Engineer: A tryptophan on a β-strand stands out at this site on virB7, a putative type IV secretion system lipoprotein from an unclassified Sphingopyxis.

The target is: MRKILIGLTAAVALAGCQPKPEATTPERDAKAVMEAFWKNTDANRFGANGALLADDIVFIDPIWGRYEGKEAATRFLAQFEGAGDGCCTLDRLVTDGNVGWAFWTLHAPNDEQPWVGVYQVKDGKIVFYQDIHQRVYSAEEQAAHKAAFKQAQDAKKSAKTRG

The starting 92-residue minibinder is: DDDDEEEVKELFAKADELLAKRDYDKIKKVIKELEKIVENNPNALSPSRAADFFFKLNERAEKTDDEDEKEELEELMRMIGDIMYLVVKLSQ

Predicted structure:
């Protein structure tokens, strides 16, 4: 407890001599927001990405569907905490002004799938996000993907209960 | 270079006109021309310009009740994504 308070005191002392954290995170451009998004994702804090979403976001996933609004999109993201750990490796970000492209790999059981996410950012928040496959998935493949994810969720819950 | 960037700009202006006419076959040809330019000069395609066209395709794909039209639009969206992935690979 005292170490935390000392840390807070040091943070306050640094505020007058350092860049303004609120002005840099979240920043008003796509790069800063996307980097924060993937930092949370890498830390398996998918639900923390909710803070980066605009209230009226449109979030589209070709497997799971369309989510309108910050609350719905945040709940969707949060469901991957635990079972989605390590699912998703960011390969490259490219940005231009208020838009960005993330190229990433979904680690499926026998398939390293290339994916792309397209972002639109306004006032430091994600107003639109869409994943797209770089290949077409059949309804059977989509169902298999959902089933595998559910199995991983159930396995994580069972292990946590026994541990 | 500057000439390639201007050609890309003109190709997207043409793609916009073709989208208004719903001429998806010709849009595919425009995208293939874009790919050739990117293969030789990946910096000619700005991520913002590619995203703007992607968003236009998606807006129509979500509104249409025509299954064939939706499939055409989604194919074009994947083709734009493939070109942007090529930009990333060639810029590494």
């Amino acid at each position: 407890m005292r170490k935390i308070l000392i840390g807070l005191t040091a943070a306050v002392a640094l505020a007058g001599c350092q860049p303004k954290p609120e002005a840099t995170t979240p920043e008003r451009d796509a790069k800063a927001v996307m980097e924060a998004f993937w930092k949370n994702t890498d830390a398996n804090r998918f639900g923390a990405n909710g803070a980066l979403l605009a209230d009226d976001i449109v979030f589209i996933d070709p497997i799971w569907g369309r989510y309108e609004g910050k609350e719905a999109a945040t709940r969707f993201l949060a469901q991957f905490e635990g079972a989605g750990d390590g699912c998703c490796t960011l390969d490259r970000l490219v940005t231009d002004g208020n838009v960005g492209w993330a190229f990433w790999t979904l680690h499926a059981p026998n398939d390293e799938q290339p994916w792309v996410g397209v972002y639109q950012v306004k006032d430091g928040k994600i107003v639109f996000y869409q994943d797209i496959h770089q290949r077409v998935y059949s309804a059977e493949e989509q169902a298999a993907h959902k089933a595998a994810f559910k199995q991983a969720q159930d396995a994580k819950k069972s292990a946590k209960t026994r541990g | 270079d500057d000439d390639d960037e201007e050609e890309v700009k003109e190709l997207f202006a043409k793609a916009d006109e073709l989208l208004a006419k719903r001429d998806y076959d010709k849009i595919k040809k425009v995208i293939k021309e874009l790919e050739k330019i990117v293969e030789n000069n990946p910096n000619a395609l700005s991520p913002s310009r590619a995203a703007d066209f992607f968003f236009k395709l998606n807006e129509r794909a979500e509104k249409t009740d025509d299954e064939d039209e939706k499939e055409e639009l989604e194919e074009l969206m994947r083709m734009i994504g493939d070109i942007m992935y090529l930009v990333v690979k060639l810029s590494q």

Analyst: That is the target's W101, on a sheet that the binder's third and fourth helices lie across. Every structure and binding outcome here is computed, with nothing measured.

Engineer: Would swapping the starting design for the N58G candidate improve our hit?

Analyst: Yes, a large predicted improvement, making it the running best. In helix 3, N58 only grazes the target's I60, F128 and Q130. G58 hydrogen-bonds to Q130 through its backbone, and the binder's F54, F55 and E74 gain packing. Removing the side chain may let the helix settle closer.

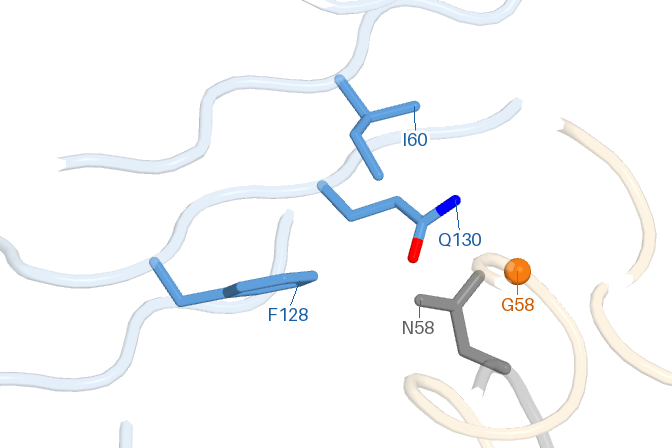
N58G beside target I60, F128 and Q130, with the old side chain gray, the new orange and target residues blue. Dashes in these pictures mark polar contacts in a single prediction; the text counts only contacts that most of the models share.

Engineer: Does S48Y bind more tightly than the running best?

Analyst: No, far less tightly, by prediction. S48, early in helix 3, hydrogen-bonds to the target's D96 through both side chain and backbone. With tyrosine, no reliable binding pose emerges. A rigid ring may fit poorly there.

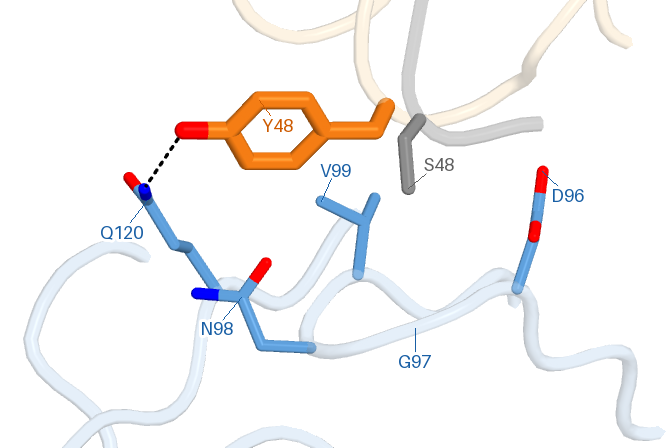
S48Y near target D96, N98 and V99.

Engineer: Is A51D likely to gain or lose affinity?

Analyst: It is expected to lose a great deal. A51 in helix 3 rests on the target's W101, and the aspartate candidate has no dependable pose. Burying a charge against that ring is probably costly.

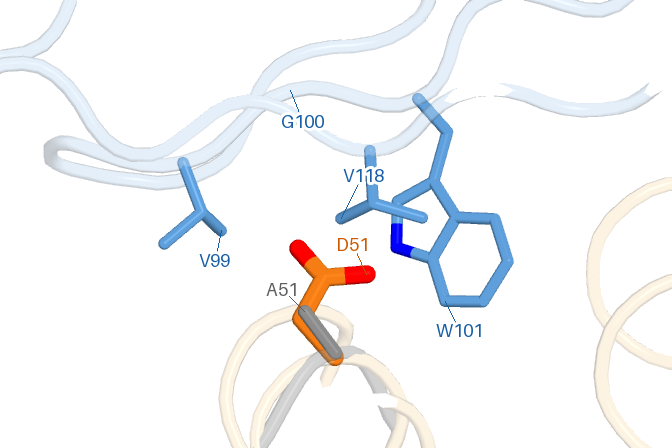
A51D laid onto the earlier pose, near target V99 and W101.

Engineer: Would M84Y be a step backward?

Analyst: Yes, modelled binding worsens sharply. Methionine and tyrosine both pack from helix 4 on the target's W101 and F103. However, the binder's I80 leaves W101, and its S48 loses hydrogen bonds to the target's D96. The stiffer ring may push the binder out of place.

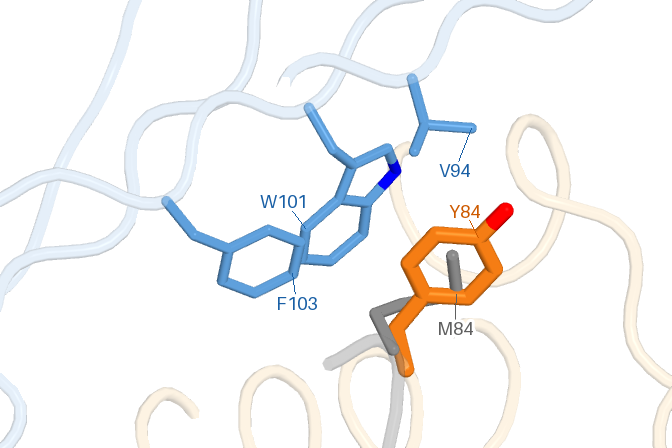
M84Y against target W101 and F103.

Engineer: Would adopting F54A improve our hit?

Analyst: No, a major predicted setback. F54 in helix 3 spans the target's W101, V116, V118, Q130 and I132. Alanine only brushes W101 and Q130, and the binder shifts. It seems too small to fill this largely hydrophobic patch.

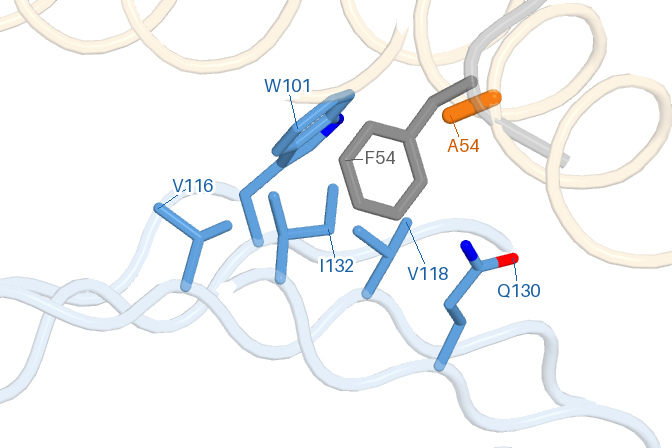
F54A among target W101, V116, V118, Q130 and I132.

Engineer: Does the neighboring mutation F55L tighten binding?

Analyst: No, computed binding is much weaker. F55 lies against the target's V118, Q120, F128 and Q130, while the leucine candidate cannot be placed with confidence. Hydrophobicity alone seems insufficient, and the broad, flat ring may matter.

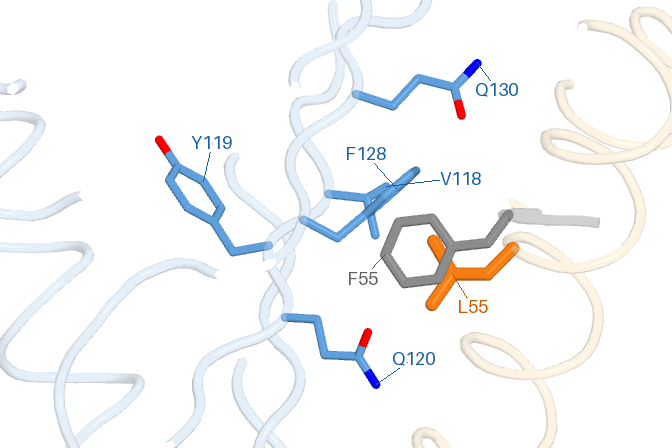
F55L near target V118, Q120, F128 and Q130.

Engineer: Should S48A gain or lose affinity?

Analyst: It is predicted to lose heavily. Alanine lacks the hydroxyl that serine offers the target's D96, and no trustworthy pose results. Small size evidently isn't enough here.

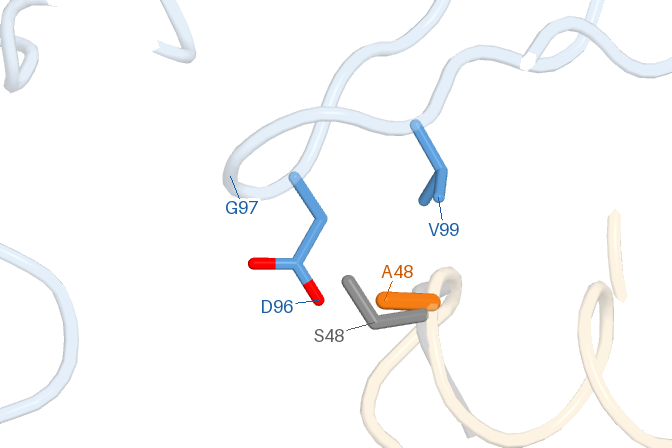
S48A laid onto the earlier pose, near target D96 and V99.

Engineer: Would S48K set the binder back?

Analyst: No, it is a predicted step forward and becomes the running best. Lysine gives up serine's side-chain hydrogen bonds, keeps the backbone bond to the target's D96, and packs along D96 and V99. Unlike alanine or tyrosine, it offers a flexible chain and a positive charge near that aspartate, which may compensate.

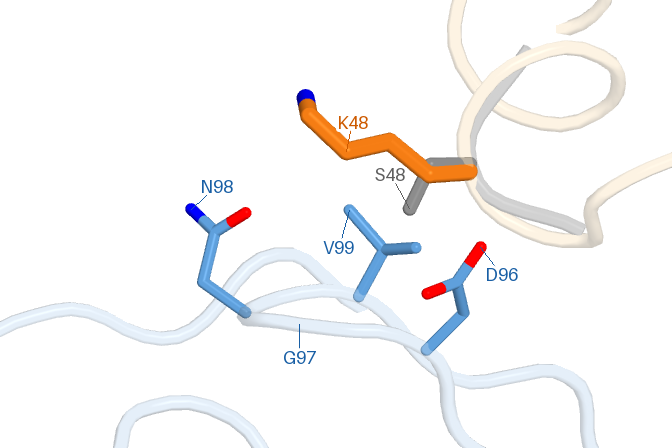
S48K beside target D96, N98 and V99.

Engineer: Would moving to P47R+K48M+A51M+Y85M improve our hit?

Analyst: No, the prediction is a severe setback, with no credible pose. In the running best, the binder's P47, K48 and A51 together engage the target's D96, V99 and W101, while its Y85 lies on F103. Larger residues at 47 and 51 could crowd the sheet, but no single mutation can be blamed.

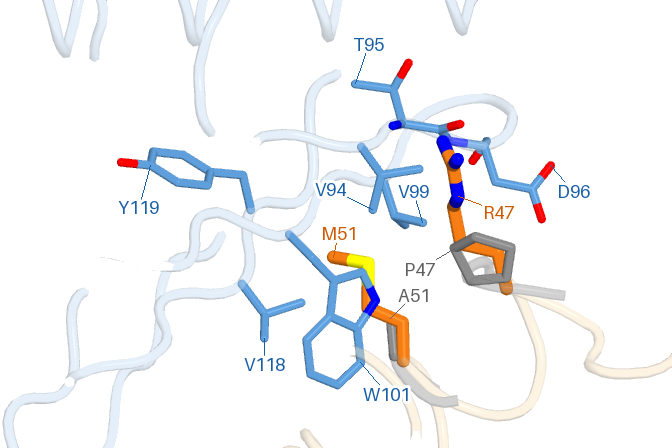
A51M and P47R laid onto the earlier pose, near target D96, V99 and W101.

Engineer: Does S46R+E59D+R78E+M84Y bind more tightly?

Analyst: No, much less tightly in the prediction. Loop residue 46 goes from grazing the target's D96 to a salt bridge with it, and D59 trades packing on the target's F128 for a bridge to R66. But R78E in helix 4 loses hydrogen bonds to the target's H133 and Q134, and packing on V136. Y84 still touches the target's W101, though that mutation already fared badly alone. The new bridges don't rescue the combination.

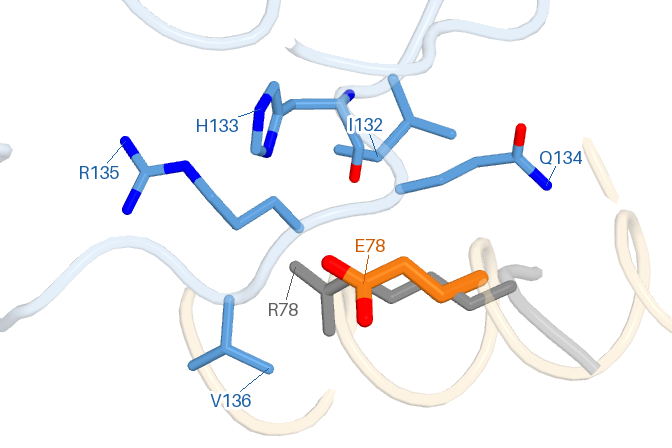
R78E beside target H133, Q134 and V136.

Engineer: Is F54V+E62A+R78K+Y85K likely to gain or lose affinity?

Analyst: It is expected to gain, and all four mutations carry into the running best. V54 keeps the target's W101, Q130 and I132 but releases V116 and V118, apparently retaining enough bulk where alanine did not. A62 still packs on the target's I60 and R66, and K85 on F103. K78 lies along the target's Q134 and R135 without arginine's hydrogen bonds.

Elsewhere, the binder's G58 loses its bond to the target's Q130, while its E59 gains a salt bridge to R66, and its P47 and F55 add packing. The credit belongs to the set.

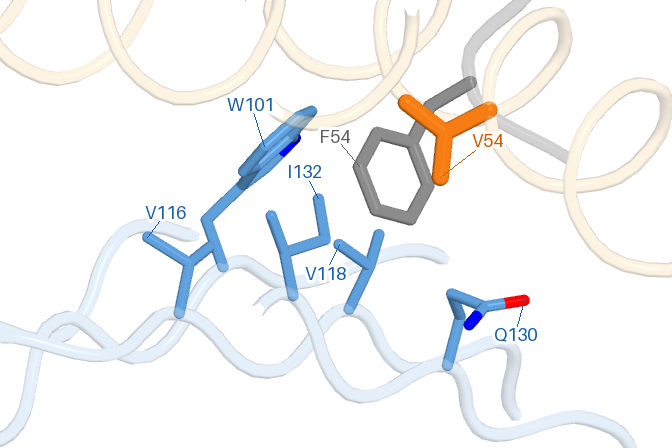
F54V among target W101, V116, V118, Q130 and I132.

Engineer: Would A13D+I31V+A62G+M77I be a step backward?

Analyst: Yes, a large one in modelled binding. Positions 13 and 31, in the first two helices, have no lasting target contact before or after. G62 loses the target's I60 and hardly reaches R66, while I77 keeps methionine's partners, Q130 and I132. The binder's V54 slips off the target's W101 and I132. Looser central packing may contribute, but the mutations can't be separated.

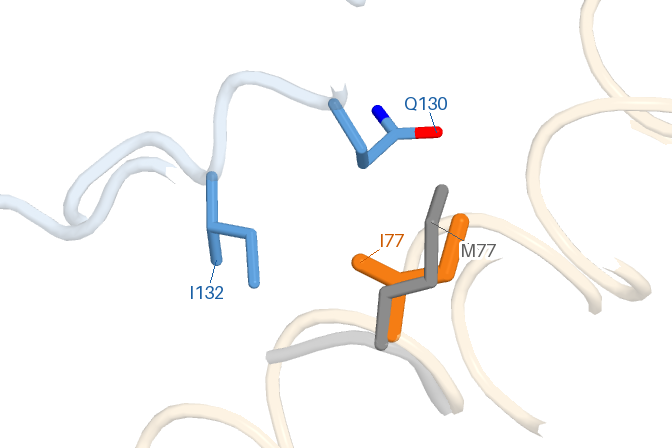
M77I against target Q130 and I132.

Engineer: Would switching to G58I+E59D+E74Q+K78R improve our hit?

Analyst: No, a predicted setback. I58 adds packing on the target's F128 and Q130, and R78 extends to its H133 and V136. However, D59 loses the target's R66 and F128, Q74 loses its P62 and V136, and the binder's V54 leaves Q130 and I132. Those losses plausibly outweigh the gains.

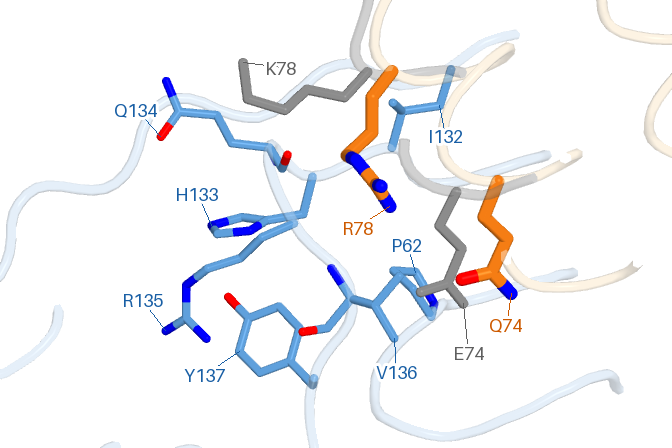
K78R and E74Q near target P62, H133, Q134, R135 and V136.

Engineer: Does Q92L bind more tightly than the running best?

Analyst: No, predicted binding is far weaker. This is the binder's last residue, and glutamine and leucine alike only skim the target's R92. The contacts don't explain the drop.

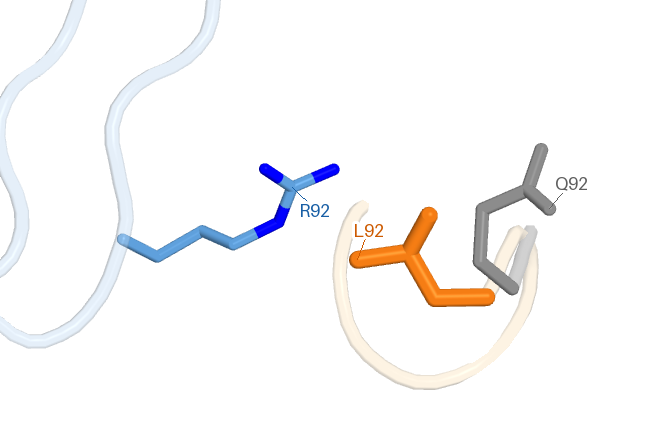
Q92L near target R92.

Engineer: Should M77T gain or lose affinity?

Analyst: A large loss is expected. M77 in helix 4 reaches the target's Q130 and I132, but threonine reaches only I132. The binder's V54 loses both, and its K48 loses a hydrogen bond to the target's N98. Since isoleucine was also in a losing candidate, a long, unbranched chain may fit best.

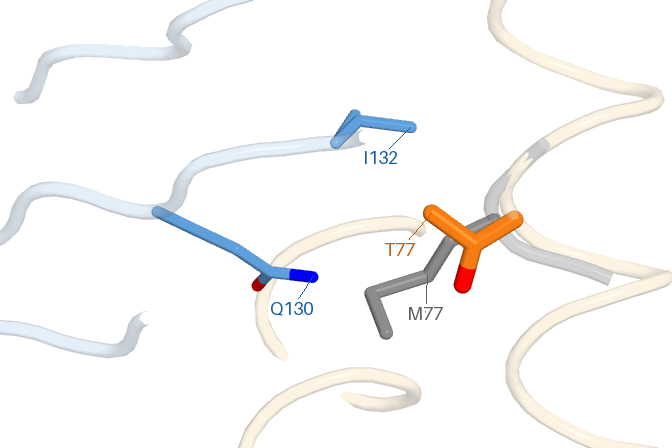
M77T near target Q130 and I132.

Engineer: Would A50F set the binder back?

Analyst: Yes, computed binding worsens greatly. A50 in helix 3 sits against the target's W101, and phenylalanine leaves the binder without a convincing pose. There is probably no room for another ring.

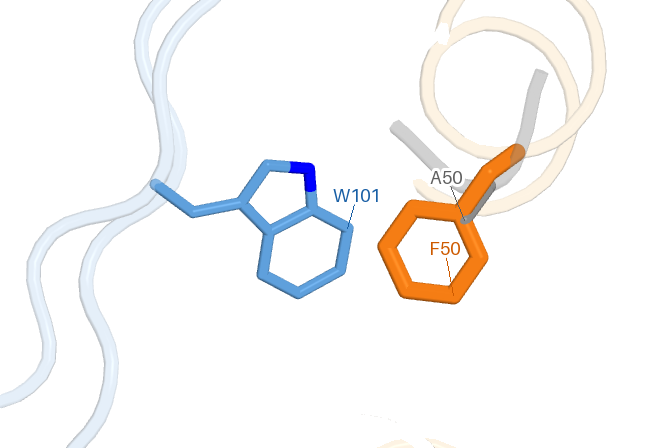
A50F laid onto the earlier pose, beside target W101.

Engineer: Which design comes out best overall?

Analyst: The one carrying N58G+S48K+F54V+E62A+R78K+Y85K. It is predicted to be far better than the start, with a confidently modelled interface.

Its sequence is: DDDDEEEVKELFAKADELLAKRDYDKIKKVIKELEKIVENNPNALSPKRAADFVFKLGERAAKTDDEDEKEELEELMKMIGDIMKLVVKLSQ

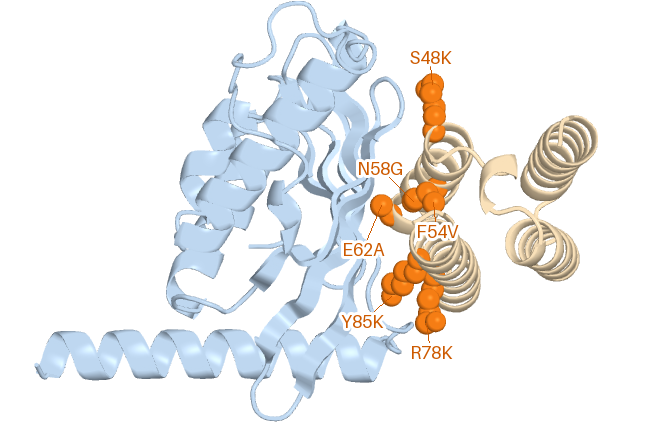
The final complex, with the target pale blue, the binder pale orange and changed side chains as orange spheres.

Engineer: What does this target want from a binder?

Analyst: The predictions favor close nonpolar packing around the target's W101, with alanines at binder positions 50 and 51, valine or phenylalanine at 54, and methionine at 84. They favor an aromatic at binder position 55 against the target's V118 and F128, glycine at 58, and methionine at 77 over Q130 and I132.

At the edges, binder P47 and K48 hold the target's strand from D96 to W101 through backbone hydrogen bonds and packing. With less direct evidence, the predictions also favor binder E59 by the target's R66, and binder E74 and K78 along its loop from Q134 to V136.

They disfavor added rings at binder positions 48, 50 and 84, a negative charge at 51, leucine at 55 or 92, and truncation to alanine at 48 or 54 or to threonine at 77. A new local contact is no guarantee of better predicted binding, especially when the central packing loosens.